A nanobody against a Kutzneria antibiotic biosynthesis monooxygenase

A methionine on a β-strand, beside a helical patch of leucines and alanines, marks this site on the antibiotic biosynthesis monooxygenase from Kutzneria sp. CA-103260. All structures and outcomes here are a model's predictions; none comes from an experiment.

Target: MSNGAVIIISVTTTLADRSDRDRLAELLTASRVETLKEPGVVEYKITADFRDPRVLHSLEIYRDEAGLRAHAEAPHLRAVLAATSTMDIKMDATAWTGDTEPFDLSSFLV

Starting nanobody: QVQLVESGGGLVQPGRSLRLSCAASGYTSSILFMAWYRQAPGKQRELVASIYLGFSKIYADSVKGRFTISRDNGKNTVYLQMNSLKPEDTAVYYCNVNRNGYWGQGTQVTVSS

A model of the two together, with the target as the first chain:
Amino acid sequence: MSNGAVIIISVTTTLADRSDRDRLAELLTASRVETLKEPGVVEYKITADFRDPRVLHSLEIYRDEAGLRAHAEAPHLRAVLAATSTMDIKMDATAWTGDTEPFDLSSFLV
Amino acid sequence: QVQLVESGGGLVQPGRSLRLSCAASGYTSSILFMAWYRQAPGKQRELVASIYLGFSKIYADSVKGRFTISRDNGKNTVYLQMNSLKPEDTAVYYCNVNRNGYWGQGTQVTVSS
Repeated sequence: MSNGAVIIISVTTTLADRSDRDRLAELLTASRVETLKEPGVVEYKITADFRDPRVLHSLEIYRDEAGLRAHAEAPHLRAVLAATSTMDIKMDATAWTGDTEPFDLSSFLV
Repeated sequence: QVQLVESGGGLVQPGRSLRLSCAASGYTSSILFMAWYRQAPGKQRELVASIYLGFSKIYADSVKGRFTISRDNGKNTVYLQMNSLKPEDTAVYYCNVNRNGYWGQGTQVTVSS
């Protein structure tokens, strides 16, 4: 039986301009192909901000701490970090834990 | 506001060691990424070492095997242990947190006879 909690990480990433944002988006999109093959990754979504062309949002869900650790050491992530090492980037990150089962919204339907 | 304070630089002879420290304060969000960069006169700033989530480490080829990055999560402090220093390591060393655009004044490392 799974006894761990998923780890949820929300990141807002602001680049210096649209060009840098689009370059990072390309790198992350390519890296995501490999990330989704990791058995410890539940979700890895990357979106462009609707209003600010410099901004990306990402939602990452890992099955457990081991899944997060494996991703943090993955060659495809390390390649993105290396390729972007001189970009002006601002990351704002928050992490939560959650149940391995989705919350059942039917309890709000009376 | 974010503040980054680098320390531990100095003048040393080739082959000696230094340990740099960087204290980060003013952060209210999770710190995922900490790194050391360096800039020699007339050169662009380059990544020396980074640590992601306290354990995933990347090193520039020129420092692999000689430098070690580490992090004290309880103090939001990142360290760079620099062994077997060479004249080409001479630079101002800067720390960075979460890849943001905040930079301190840096700490000078000079390696010469």

Numbering is sequential along each chain, not an antibody scheme. Initially, the nanobody's CDR1 and CDR3 meet the target strand around M91 and A93, while CDR2 covers target helices from L68 to L81. Each step modifies the working design, the best nanobody so far, and is judged against it.

Step 1. S30→M replaces a CDR1 serine that shares a backbone hydrogen bond with target A93. Predicted affinity holds level, so S30 stays. Methionine keeps the bond and leans on target A93 and A95, with no evident gain.

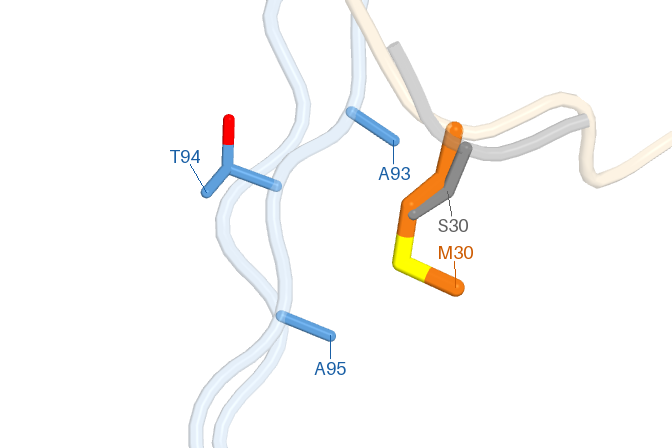
S30→M near target A93, T94 and A95, with the old side chain gray, the new one orange and the target blue. The close-ups each come from a single predicted structure, whose polar contacts are dashed; only those that persist from model to model count as bonds in the text.

Step 2. L32→V shortens a CDR1 side chain resting on target A93. The variant is equivalent by the score, and L32 remains. Valine still reaches A93, so that contact apparently tolerates a smaller hydrophobe.

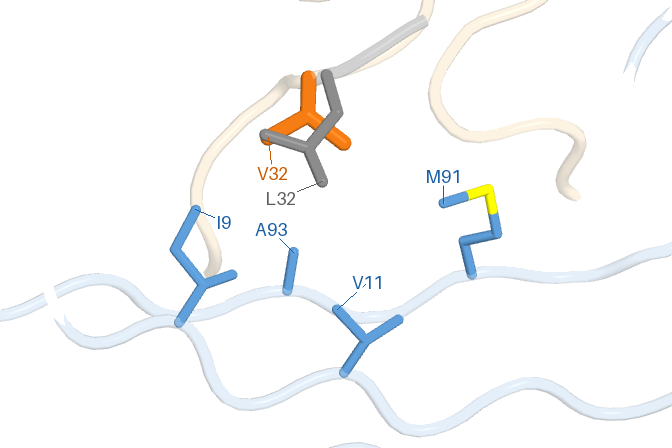
L32→V with target I9, V11, M91 and A93.

Step 3. F55→L alters a CDR2 ring lying against target R69, A72 and E73, while N98→G strips a CDR3 side chain from target M91, its backbone hydrogen-bond partner. The pair is expected to hurt and is dropped. The model cannot place this variant reliably. Glycine may loosen CDR3, but either substitution could be responsible.

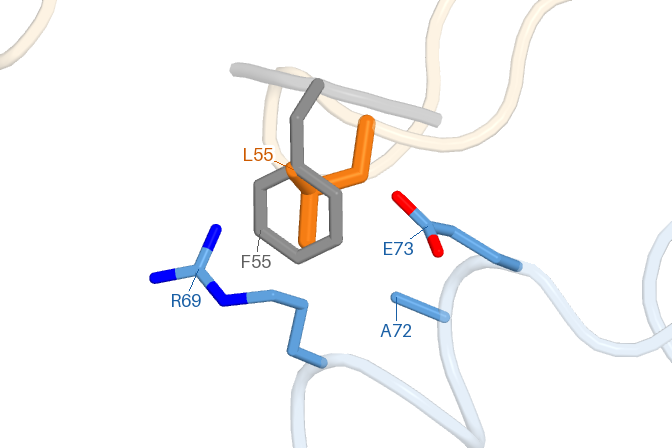
F55→L with target R69, A72 and E73.

Step 4. S29→G removes a CDR1 side chain touching target A93, and F55→I replaces the ring over target R69, A72 and E73. Predicted affinity rises, and both enter the working design. G29 only grazes A93, while I55 keeps the ring's partners, suggesting that aromaticity is unnecessary there. Binder L53 gains target A72 as binder Y52 loses it, and binder I58 reaches target A82. Neither substitution can claim the credit alone.

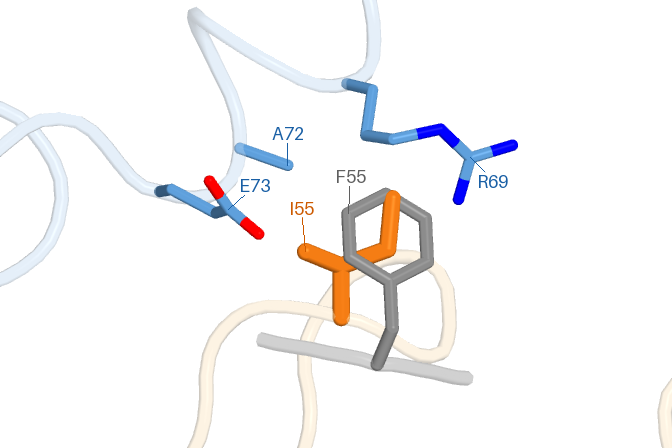
F55→I with target R69, A72 and E73.

Step 5. R99→K changes a CDR3 arginine that hydrogen-bonds to target T84, including its backbone, and touches S85 and I89. The variant is more likely to bind, by the model, and is kept. Lysine retains the bond to the T84 backbone and the I89 contact, while binder F33 gains target M91. The slimmer side chain may fit more easily between helix and strand.

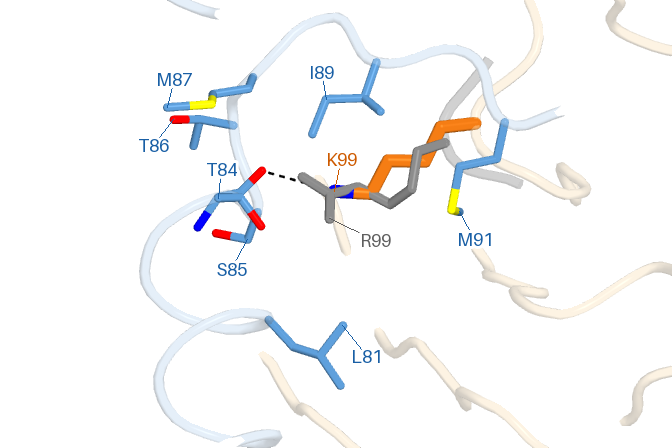
R99→K with target T84, S85, M87, I89 and M91.

Step 6. L53→W and I58→L alter CDR2 contacts with target A72 and R78, respectively, and N98→L replaces the asparagine bonded to target M91. Predicted affinity falls sharply, and all are discarded. No dependable pose emerges. Tryptophan could crowd the helix, or leucine could miss asparagine's polar contact with the M91 backbone.

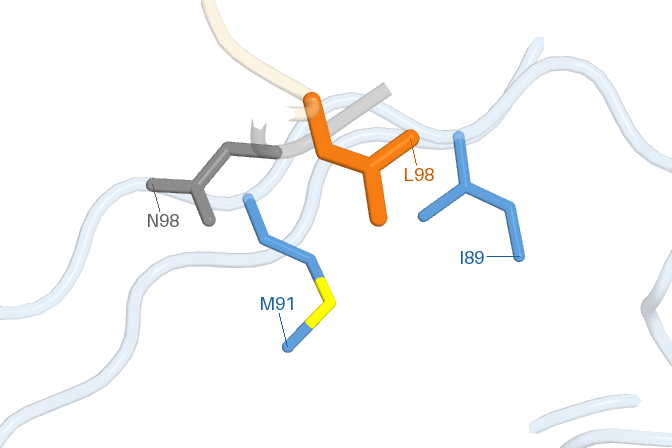
N98→L with target I89 and M91.

Step 7. S30→T adds a methyl group to the CDR1 serine, which now touches target A93 and T94 and hydrogen-bonds to the backbones of A93 and A95. This is superior by the score, so T30 is adopted. Threonine preserves those bonds and adds packing against A95, plausibly because it offers more surface without giving up the hydroxyl.

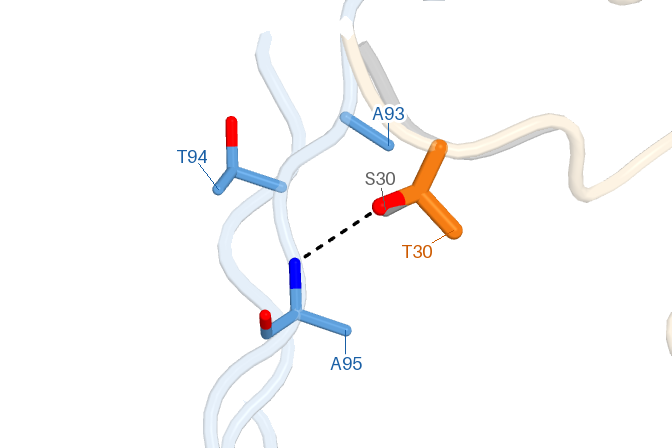
S30→T with target A93, T94 and A95.

Step 8. Y27→K replaces a CDR1 tyrosine hydrogen-bonded to the target's M91 backbone, and Y52→S shrinks a CDR2 ring covering target L77 and L81. The variant is much less likely to bind, by the model, and is set aside. Its placement is uncertain. Serine probably covers the leucines poorly, though losing Y27 may also matter.

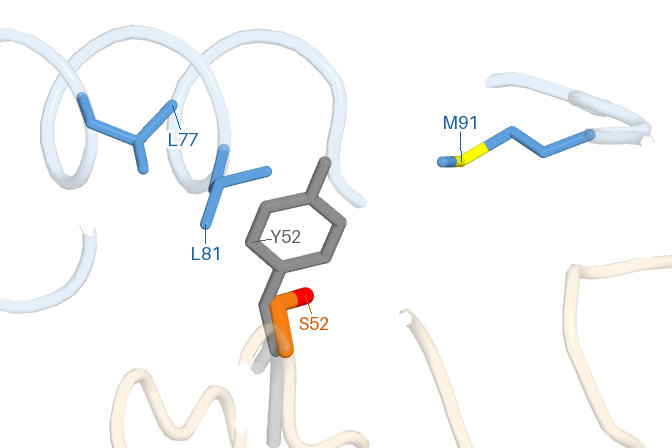
Y52→S with target L77, L81 and M91.

Step 9. G29→S restores serine where glycine skims target A93, Y52→P replaces the ring on target L77 and L81, and N98→L changes the partner of target M91. Together they are expected to hurt badly, and none is kept. No trustworthy complex results. Proline may distort CDR2, and leucine at 98 again accompanies a loss, but the causes cannot be separated.

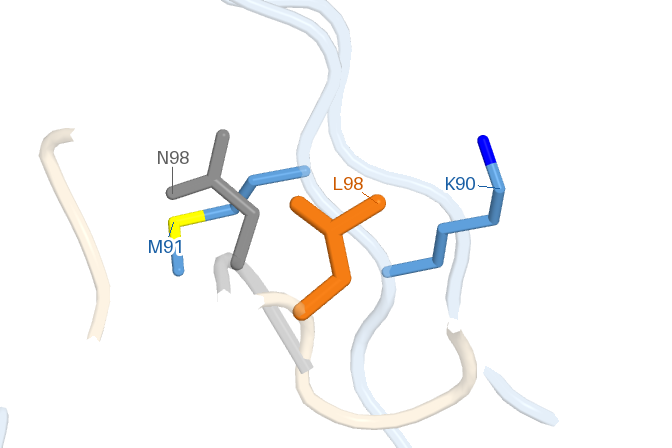
N98→L, overlaid on the earlier design's pose, with target K90 and M91.

Step 10. In CDR2, Y52→L changes the ring on target L77 and L81, and S56→T enlarges a serine brushing target A72, R78 and L81. G101→D alters a CDR3 position without a stable target contact. Predicted affinity rises, and all three carry forward. L52 holds L77, while binder F33 picks up L81. T56 hydrogen-bonds to the A72 backbone and nestles against L77, R78 and L81, whereas D101 still lacks a steady partner. Threonine's combination of hydroxyl and methyl is a plausible, unisolated explanation.

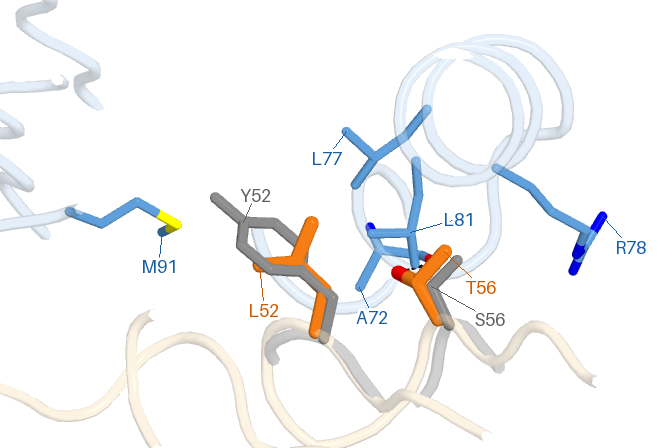
S56→T and Y52→L with target A72, L77, R78 and L81.

Step 11. S50→I enlarges a CDR2 serine lightly touching target L81, I55→Q makes the contact with target R69, A72 and E73 polar, and T56→Y replaces the threonine bonded to target A72. The combination is far inferior by the score and is abandoned. The model finds no convincing arrangement, perhaps because the added bulk crowds the helices.

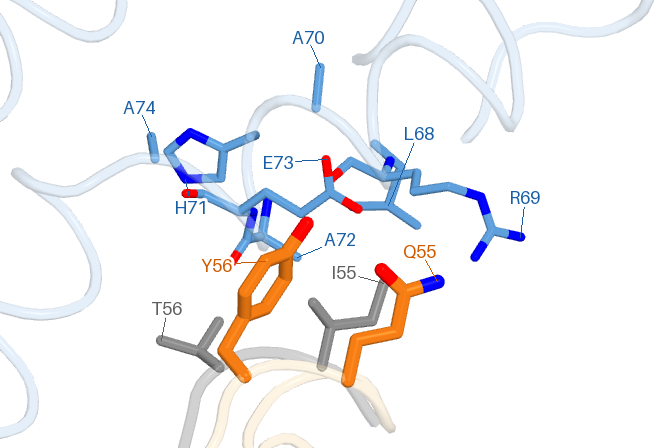
T56→Y and I55→Q, overlaid on the earlier design's pose, with target L68 through A74.

Step 12. L32→I reshapes the CDR1 leucine now touching target I9, M91 and A93, and I58→F enlarges the CDR2 contact with target R78, L81 and A82. The pair is expected to help and joins the working design. I32 meets target V11 and A93, while F58 spreads across L81, A82 and S85. Binder L52 reaches L81, and binder K99 gains target M91 and a hydrogen bond to the M87 backbone. The hydrophobic surfaces may fit better, though the contributions are inseparable.

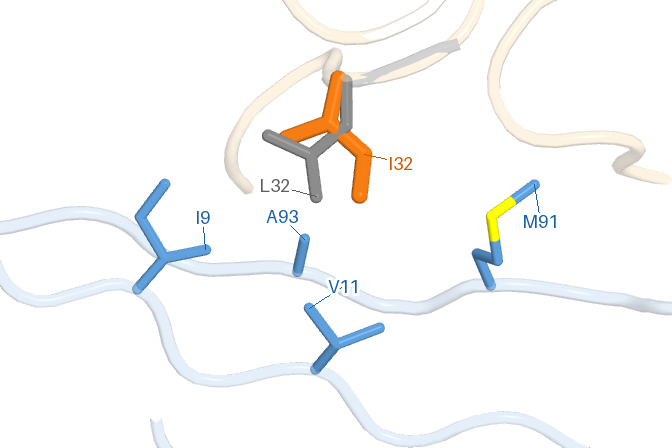
L32→I with target I9, V11, M91 and A93.

Step 13. K99→N shortens the CDR3 lysine that bonds to the backbones of target T84 and M87 and touches I89 and M91. The variant is about as likely to bind, by the model, so K99 stays. Asparagine keeps the packing and bonds to the I89 backbone instead, suggesting that positive charge is dispensable.

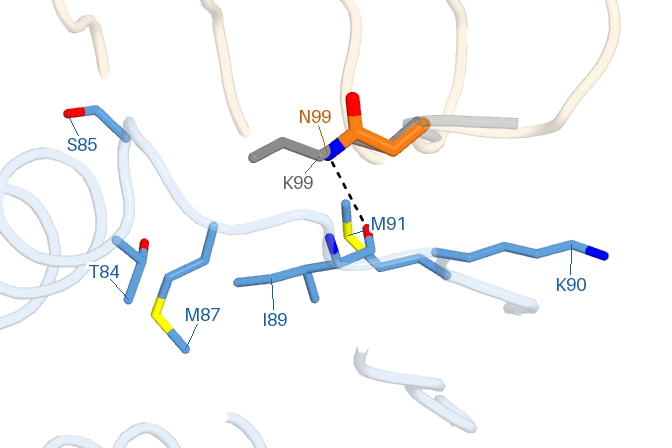
K99→N with target T84, M87, I89 and M91.

Step 14. N98→M, made alone, replaces the CDR3 asparagine that touches target M91 and pairs with its backbone. Predicted affinity falls steeply, and N98 is retained. Methionine keeps the backbone bond but lies against target I89 and K90. Binder Y27 gains a hydrogen bond to target D92, while binder T30 loses target T94 and A95. The longer side chain may shift the nanobody along the strand.

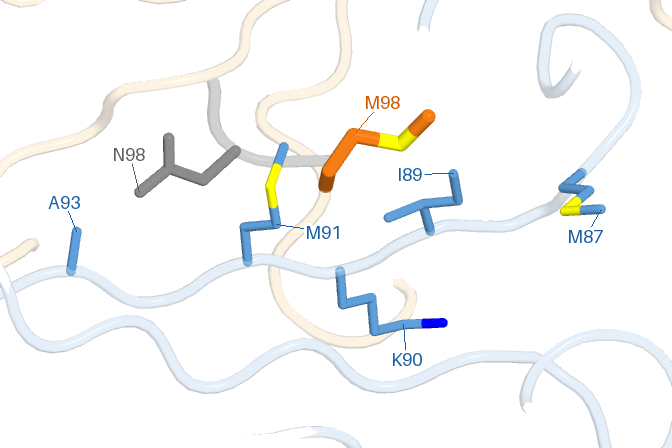
N98→M with target I89, K90, M91 and A93.

Step 15. T30→S removes the methyl from the CDR1 threonine bonded to target A93 and A95 and touching T94 and A95. The designs are comparable by the score, and T30 stays. Serine keeps the hydrogen bonds but loses the A95 packing. Threonine's earlier advantage therefore seems to depend on the surrounding design.

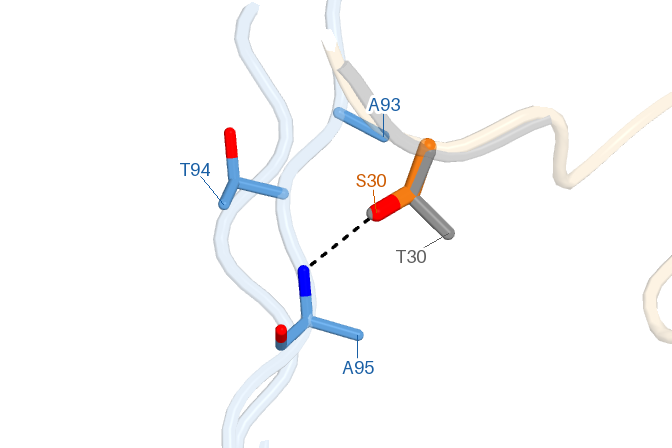
T30→S with target A93, T94 and A95.

Step 16. S50→R lengthens the CDR2 serine at the edge of target L81. This is expected to hurt, so S50 remains. Arginine lies against L81 and bonds to the backbones of target T84 and M87, and binder K99 forms a salt bridge with target D92. However, binder T30 again loses target T94 and A95, which may outweigh these additions.

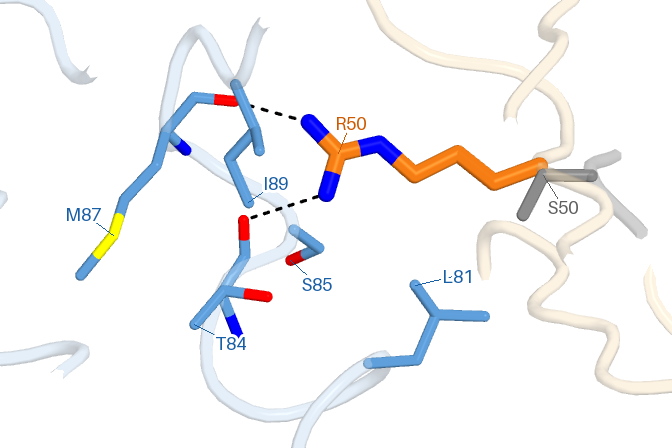
S50→R with target L81, T84, S85 and M87.

The best design overall comes from step 12 and carries S29→G, S30→T, L32→I, Y52→L, F55→I, S56→T, I58→F, R99→K and G101→D. It is far superior to the start by the score, with a confidently modelled interface.

Final nanobody: QVQLVESGGGLVQPGRSLRLSCAASGYTGTIIFMAWYRQAPGKQRELVASILLGITKFYADSVKGRFTISRDNGKNTVYLQMNSLKPEDTAVYYCNVNKNDYWGQGTQVTVSS

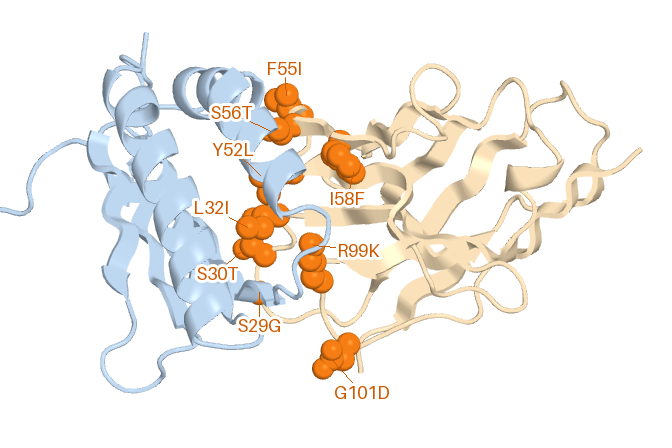
The final complex, with the target pale blue, the binder pale orange and side chains that differ from the start as orange spheres.

Along the target strand, the predictions favor backbone pairing with M91 and A93. That means asparagine at binder position 98, threonine or serine at 30 reaching target A95, and an aliphatic side chain at 32. At binder 99, lysine or asparagine can bond to target backbone while covering I89.

Over the target helices, especially A72, L77 and L81, the predictions favor hydrophobic cover from binder F33, L52, L53, I55 and F58, with T56 adding a hydrogen bond. Several of these preferences rest on combined substitutions. The predictions disfavor methionine at binder 98 and arginine at 50, both of which cost CDR1 its hold on target T94 and A95. Less certainly, they argue against glycine or leucine at 98, serine or proline at 52, and large rings at 53 or 56.